User: A tryptophan on a strand sits at the heart of this site on a response regulator from the DPANN group. How does the minibinder meet it?

Target: MDEKGKILVAIVGSHVDTVTEISNYLETHGFKTVWAYLGNEAVPLCQSTHPDLIIMDVVMSGMGGFEVAKILPNQKFLFMTAMDELENKASTFRNSIGLIKKPIDFEELESKIKKHFKIPMKSIA

Starting binder: SREEEEKKLEELVKQARELKKNGKYKEARKLFLQIGKRAQGFPEILAIARVGNAETYIAEEKQ

Backbone model:
């Protein structure tokens, strides 16, 4: 069974290298990805592709990640930021599965994603 | 030069679109991601890469 091959993750962040690294990591681990670099691009991206999860940078110029999450209340978010103090605010969103600190620890990222999607078989090995 | 880089990026866009047209969706998505990373400073091409990647996913899911 290829549950990973059906999961779409959107990645929205202002730092090109971070978005690229997350996309490459997830694609190598059986996820599909779409991406954008601006918060206001996240809304049409989600509406057209219906991702199962957005990994979203909280702090961006223009529309920030919390603002996008309010606009898309049925979309699941994993927030990312370098700012520790934003964890409490992230936890107030019903559509948040959590927050991951930058720089991204890919083992932590994968663990949070697999826990959310309940992917137990390959991740145990 | 900037002009030479823009031409190279446009050629990569053409290649990514051809990959998509030929049903090579994973390869097209990878190339659009490469274009997006490389197109910093070329906002029109960057937008083409972002949209192209998303459209490739949509085509891939519709079979």
């Amino acid at each position: 069974m290829d549950e990973k091959g059906k999961i779409l993750v959107a990645i929205v962040g202002s730092h090109v290298d971070t978005v690229t690294e997350i996309s490459n990591y997830l694609e190598t681990h059986g996820f599909k990805t779409v991406w954008a670099y601006l918060g206001n691009e996240a809304v049409p991206l989600c509406q057209s592709t219906h991702p199962d999860l957005i990994i979203m940078d909280v702090v961006m110029s223009g529309m920030g990640g919390f603002e996008v999450a309010k606009i898309l209340p049925n979309q699941k978010f994993l927030f990312m930021t370098a700012m520790d103090e934003l964890e409490n605010k992230a936890s107030t969103f019903r559509n948040s599965i959590g927050l991951i600190k930058k720089p991204i620890d890919f083992e932590e990222l994968e663990s949070k994603i697999k826990k959310h999607f309940k992917i137990p078989m390959k991740s145990i090995a | 030069s900037r002009e030479e880089e823009e031409k190279k990026l446009e050629e990569l866009v053409k290649q990514a679109r051809e990959l998509k047209k030929n049903g090579k969706y994973k390869e097209a998505r990878k190339l659009f991601l490469q274009i997006g990373k490389r197109a910093q400073g070329f906002p029109e091409i960057l937008a083409i890469a972002r949209v192209g990647n998303a459209e490739t996913y949509i085509a891939e899911e519709k079979q």

Advisor: Every structure and outcome here reflects a computational model's view of the interface rather than an experiment. Binder L33 on helix 2, with R50 and N53 on helix 3, surrounds that tryptophan, W35. Binder Y57 covers target L8, K32, V34 and T49, while salt bridges reach target D17, E27, K32 and E41. Each variant is compared with the parent, the best design so far.

User: What does L33->E do?

Advisor: It makes a far poorer predicted binder. Leucine rests against target T20, S23 and W35, whereas the variant has no reliable placement, plausibly because burying a charge there is costly.

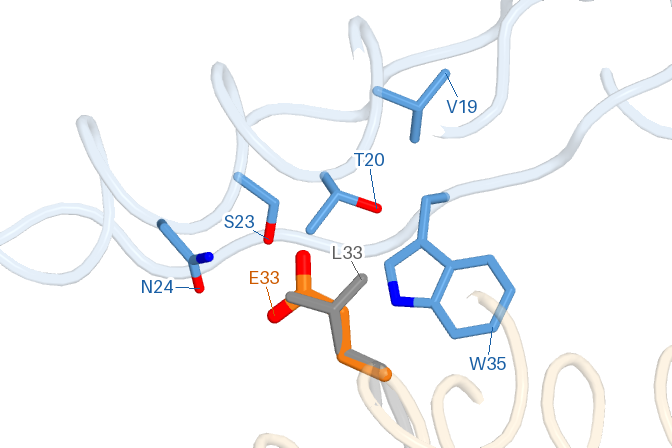
L33->E overlaid on the parent's pose, with the old side chain gray, the new orange, and target T20, S23 and W35 blue. Only one of the repeated predictions is pictured each time, with dashes for its possible hydrogen bonds; some don't hold up in repeat predictions, and the text doesn't count them.

User: And K37->M with Y57->R?

Advisor: Predicted binding is much poorer. Binder K37's salt bridge to target D17 and Y57's aromatic ring both go. With the pose uncertain, neither swap can be singled out.

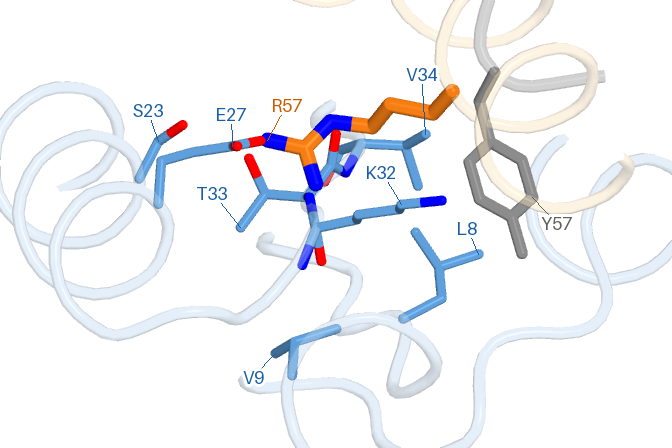
Y57->R on the parent's pose, near target L8, K32 and V34.

User: What about Q40->H and R50->H?

Advisor: Again a far poorer predicted binder, with no settled position. In the parent, loop residue Q40 touches target V16 and R50 pairs with target E41. Shorter, mostly neutral histidine may be unable to replace that arginine.

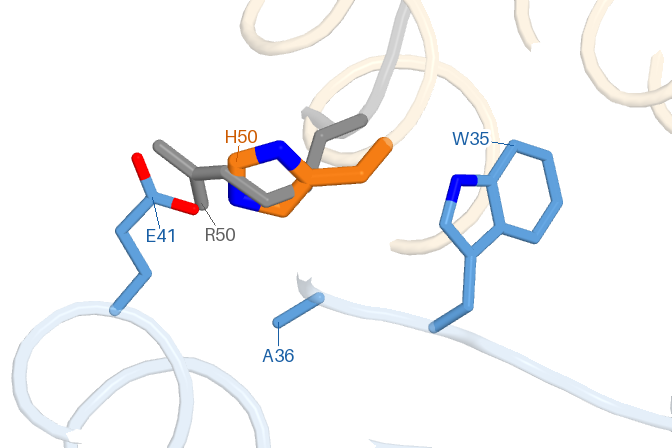
R50->H beside target W35, A36 and E41.

User: K37->M with R50->L?

Advisor: This is a much poorer predicted binder. Both hydrophobic replacements keep their packing partners, but the bridges to target D17 and E41 vanish. Binder A49 gains target W35, while binder Y57 and I58 lose some packing.

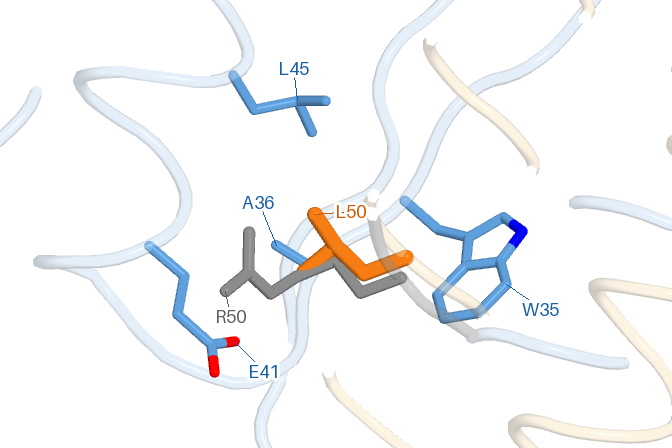
R50->L with target W35, A36, E41 and L45.

User: How does E60->W fare?

Advisor: Far poorer as a predicted binder, and without a dependable pose. This helix 3 glutamate pairs with target K32, so lost charge or added bulk could be responsible.

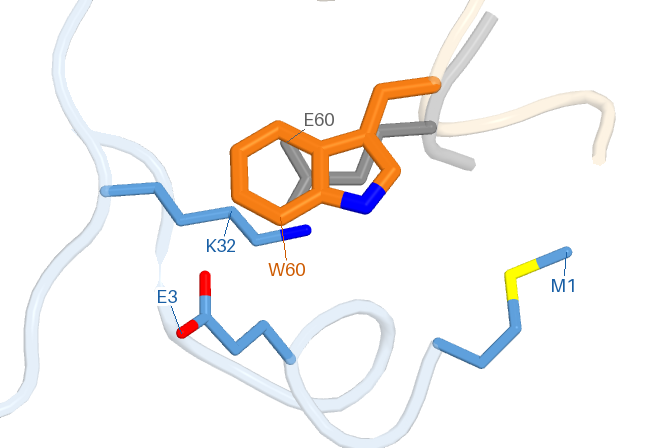
E60->W near target M1, E3 and K32.

User: And F32->P?

Advisor: The prediction is for much poorer binding. Binder F32 only grazes target W35, but proline lacks a backbone amide hydrogen and probably disrupts helix 2, which could explain the uncertain placement.

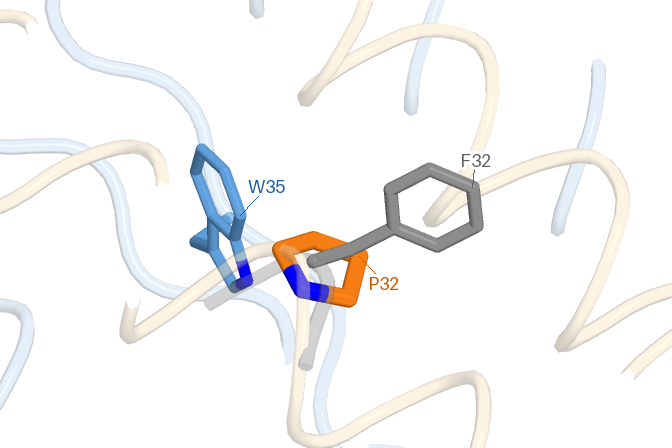
F32->P on the parent's pose, beside target W35.

User: What of A47->D with A59->E?

Advisor: That gives a better predicted binder, and both swaps enter the parent. Neither alanine has a steady target contact, nor does the new E59, and binder D47 lies near the like-charged target E41. The contacts don't explain the gain.

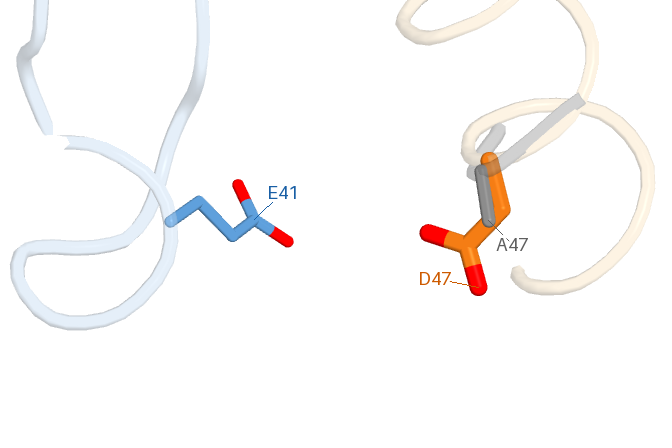
A47->D near target E41.

User: L33->F and A54->D?

Advisor: Together they yield a far poorer predicted binder that cannot be placed reliably. Phenylalanine may crowd leucine's spot beside target W35, while aspartate brings charge where alanine skims target V34, L45 and T49.

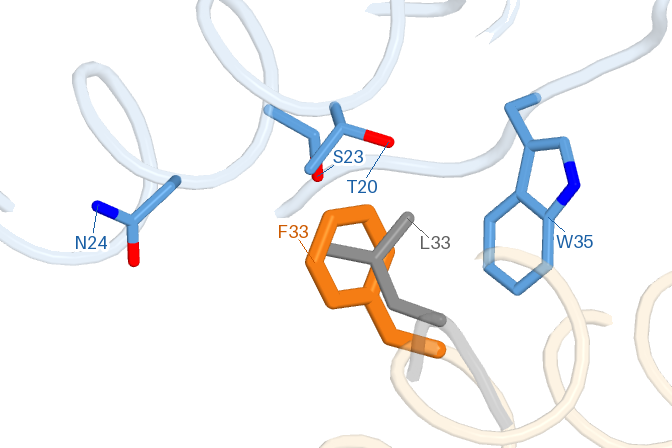
L33->F among target T20, S23, N24 and W35.

User: What does R50->I do alone?

Advisor: It is a poorer predicted binder. Isoleucine touches target W35 and Y37 but gives up A36 and the E41 bridge. Binder F32 gains packing against the tryptophan, while binder K37 and Y57 lose some of theirs elsewhere.

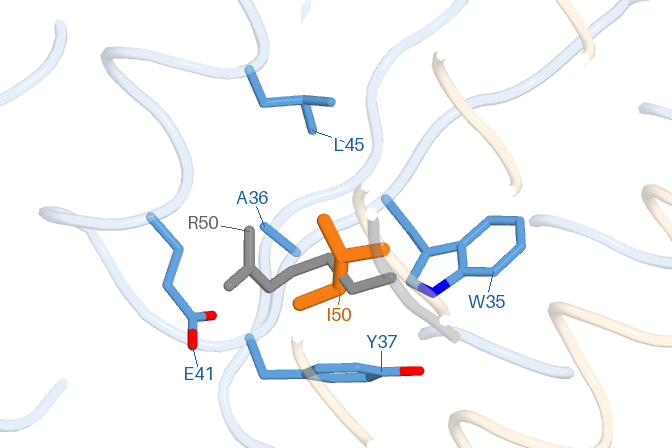
R50->I with target W35, A36, Y37 and E41.

User: K37->M with Q40->L?

Advisor: A much poorer predicted binder results. Methionine keeps lysine's contact with target T20, but leucine loses glutamine's with target V16. New packing elsewhere, including binder L46 against that valine, apparently fails to compensate.

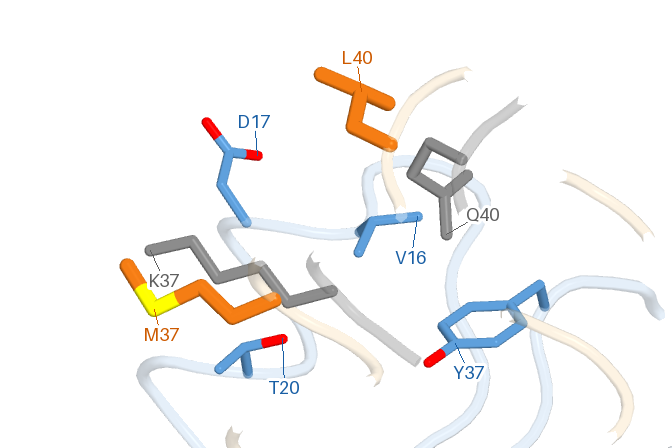
K37->M and Q40->L near target V16, D17, T20 and Y37.

User: And R29->E with Q40->L?

Advisor: Predicted binding is far poorer, with the pose unresolved. Binder R29 on helix 2 pairs with target E27, so reversing its charge probably creates repulsion, though the loop swap may also contribute.

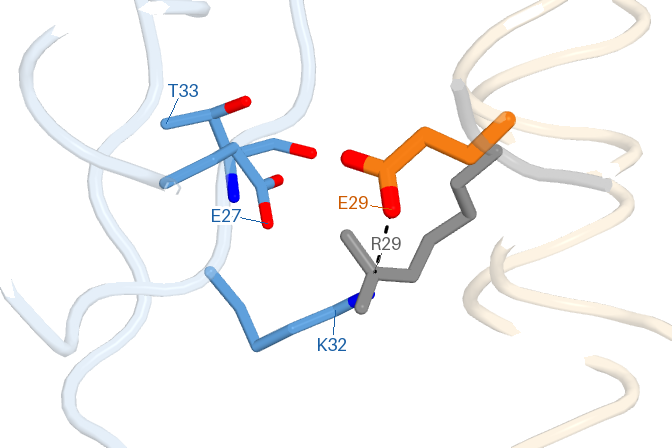
R29->E beside target E27, K32 and T33.

User: How about K37->R and Q63->N?

Advisor: They make a much poorer predicted binder. Arginine contacts target V16 and T20 and bridges to D17, which looks favorable, but the binder's terminal residue loses a backbone hydrogen bond to target K4. These contacts hardly explain so large a drop.

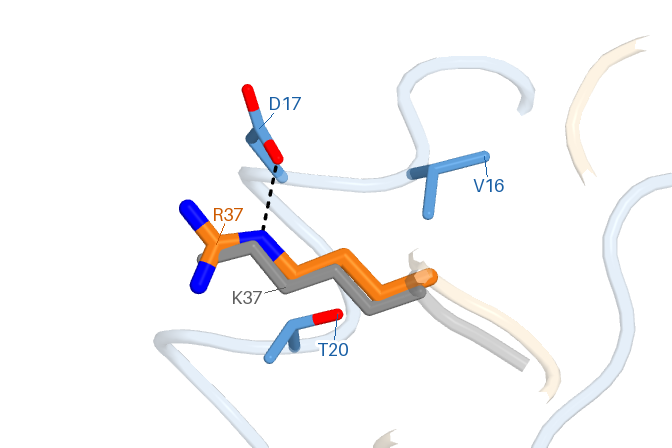
K37->R with target V16, D17 and T20.

User: N53->H with I58->K?

Advisor: This variant is a far poorer predicted binder, lacking a clear pose. In the parent, N53 hydrogen-bonds to target T33's backbone and lies against W35, while I58 touches target S48 and T49. A histidine ring may not fit asparagine's close geometry.

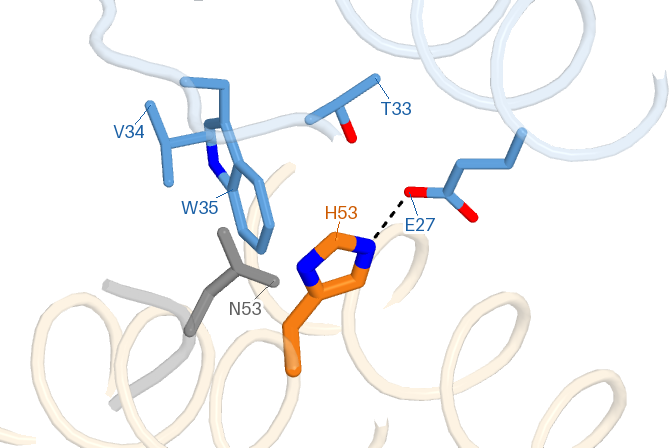
N53->H near target T33, V34 and W35.

User: A54->D and E60->V?

Advisor: Binding is predicted to be much poorer, and the placement is doubtful. Aspartate puts charge beside the target's hydrophobic V34 and L45, and valine cannot bridge to target K32. Either could be costly.

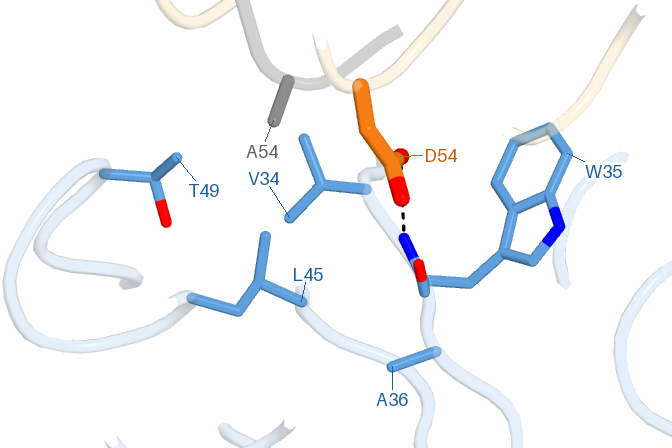
A54->D facing target V34, L45 and T49.

User: What about R50->K with Y57->F?

Advisor: Although conservative, these swaps give a far poorer predicted binder with no convincing pose. Lysine lacks arginine's flat guanidinium group beside target W35 and E41, and phenylalanine lacks tyrosine's hydroxyl at the patch around target L8. Their effects can't be separated.

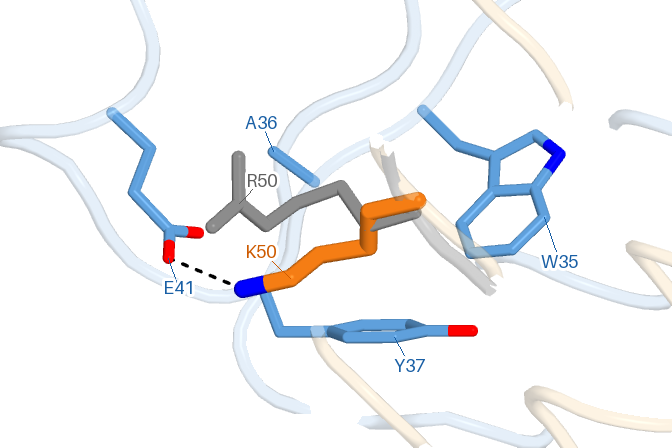
R50->K beside target W35, Y37 and E41.

User: And R50->I with I58->K?

Advisor: The pair is a better predicted binder and becomes the parent. Binder I50 lies against target W35, A36 and Y37, and K58 hydrogen-bonds to target S48. Binder F32 and A49 also engage the tryptophan. Target E41 loses its bridge but no longer sits close to binder D47, and binder Y57 sheds some packing. Since R50->I alone is poorer on the same parent, K58 makes the difference here, perhaps by anchoring helix 3 at a polar edge.

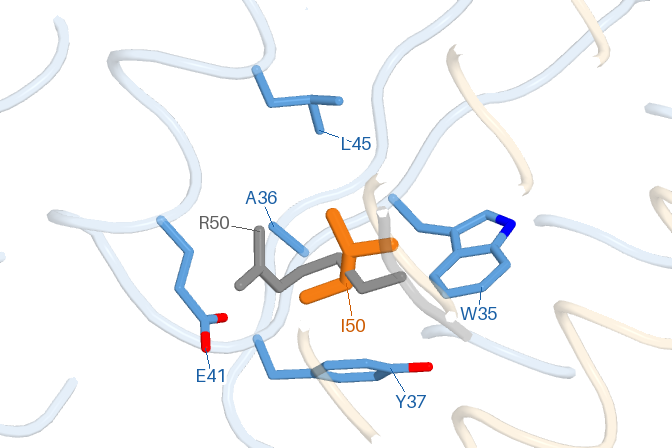
R50->I among target W35, A36, Y37 and E41.

User: G36->D with K37->R?

Advisor: That is a much poorer predicted binder, with no trustworthy placement. Binder G36 on helix 2 brushes target V16, W35 and Y37, probably leaving little room for aspartate. Arginine could in principle keep lysine's bridge to target D17, but may share the blame.

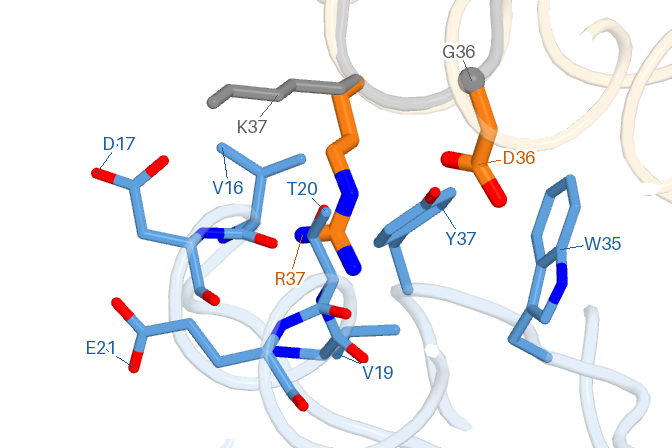
G36->D and K37->R on the parent's pose, near target V16, D17, W35 and Y37.

User: F32->I and G36->V?

Advisor: Predicted binding comes out far poorer, and the pose is uncertain. Isoleucine removes an aromatic ring from target W35, and valine adds bulk nearby. Both are also beta-branched, which may suit this stretch of helix badly.

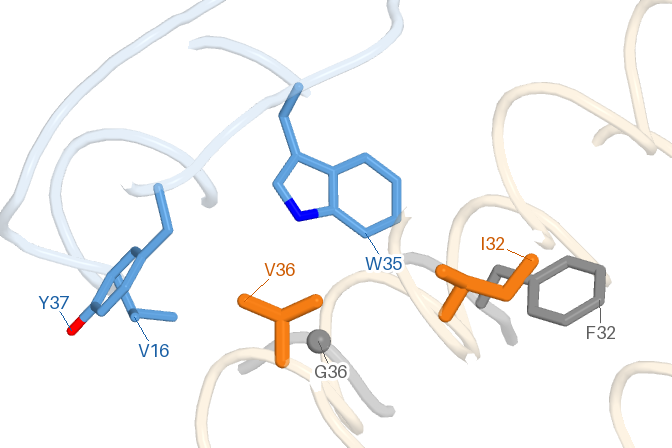
F32->I and G36->V with target V16, W35 and Y37.

User: What does F32->W do?

Advisor: It produces a better predicted binder and is kept. Like phenylalanine, the new ring rests against target W35, and its larger surface may fit more fully, although binder K37 loses its contact with target T20.

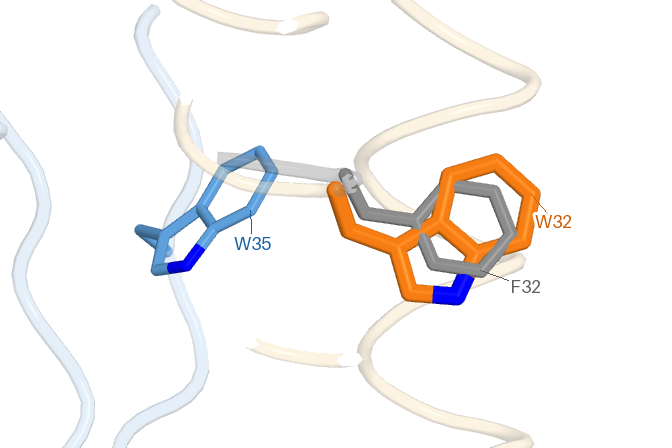
F32->W beside target W35.

User: Which design is best overall, and what does this target want?

Advisor: The best carries F32->W, A47->D, R50->I, I58->K and A59->E. It is a far better predicted binder than the start, with a confidently modelled interface.

Final binder: SREEEEKKLEELVKQARELKKNGKYKEARKLWLQIGKRAQGFPEILDIAIVGNAETYKEEEKQ

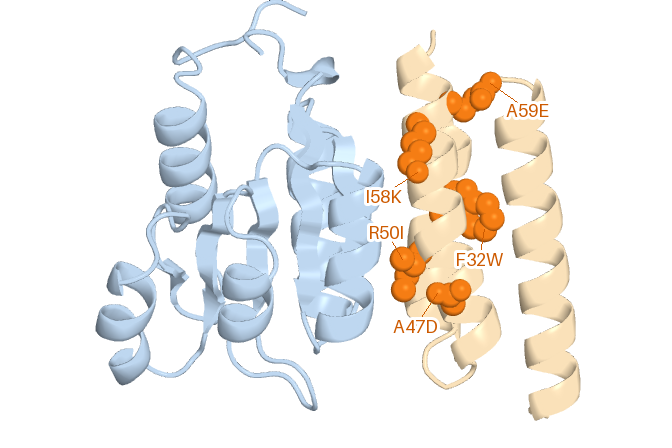
The final complex, with the target pale blue, the binder pale orange and the changed side chains as orange spheres.

The predictions favor enclosing target W35 with a large aromatic at binder position 32, leucine at 33, alanine at 49 and asparagine at 53, which also hydrogen-bonds to the target backbone. Isoleucine at 50 is favored when accompanied by lysine at 58, which reaches target S48. Binder Y57 covers target L8 and K32, Q40 meets target V16, and L46 meets target Y37.

Around that core, they favor complementary charges: binder R29, K37 and E60 opposite target E27, D17 and K32, respectively. They disfavor an acid at binder position 33, proline at 32 and tryptophan at 60. Keeping binder positions 36 and 54 small also looks prudent, though that evidence comes only from paired swaps.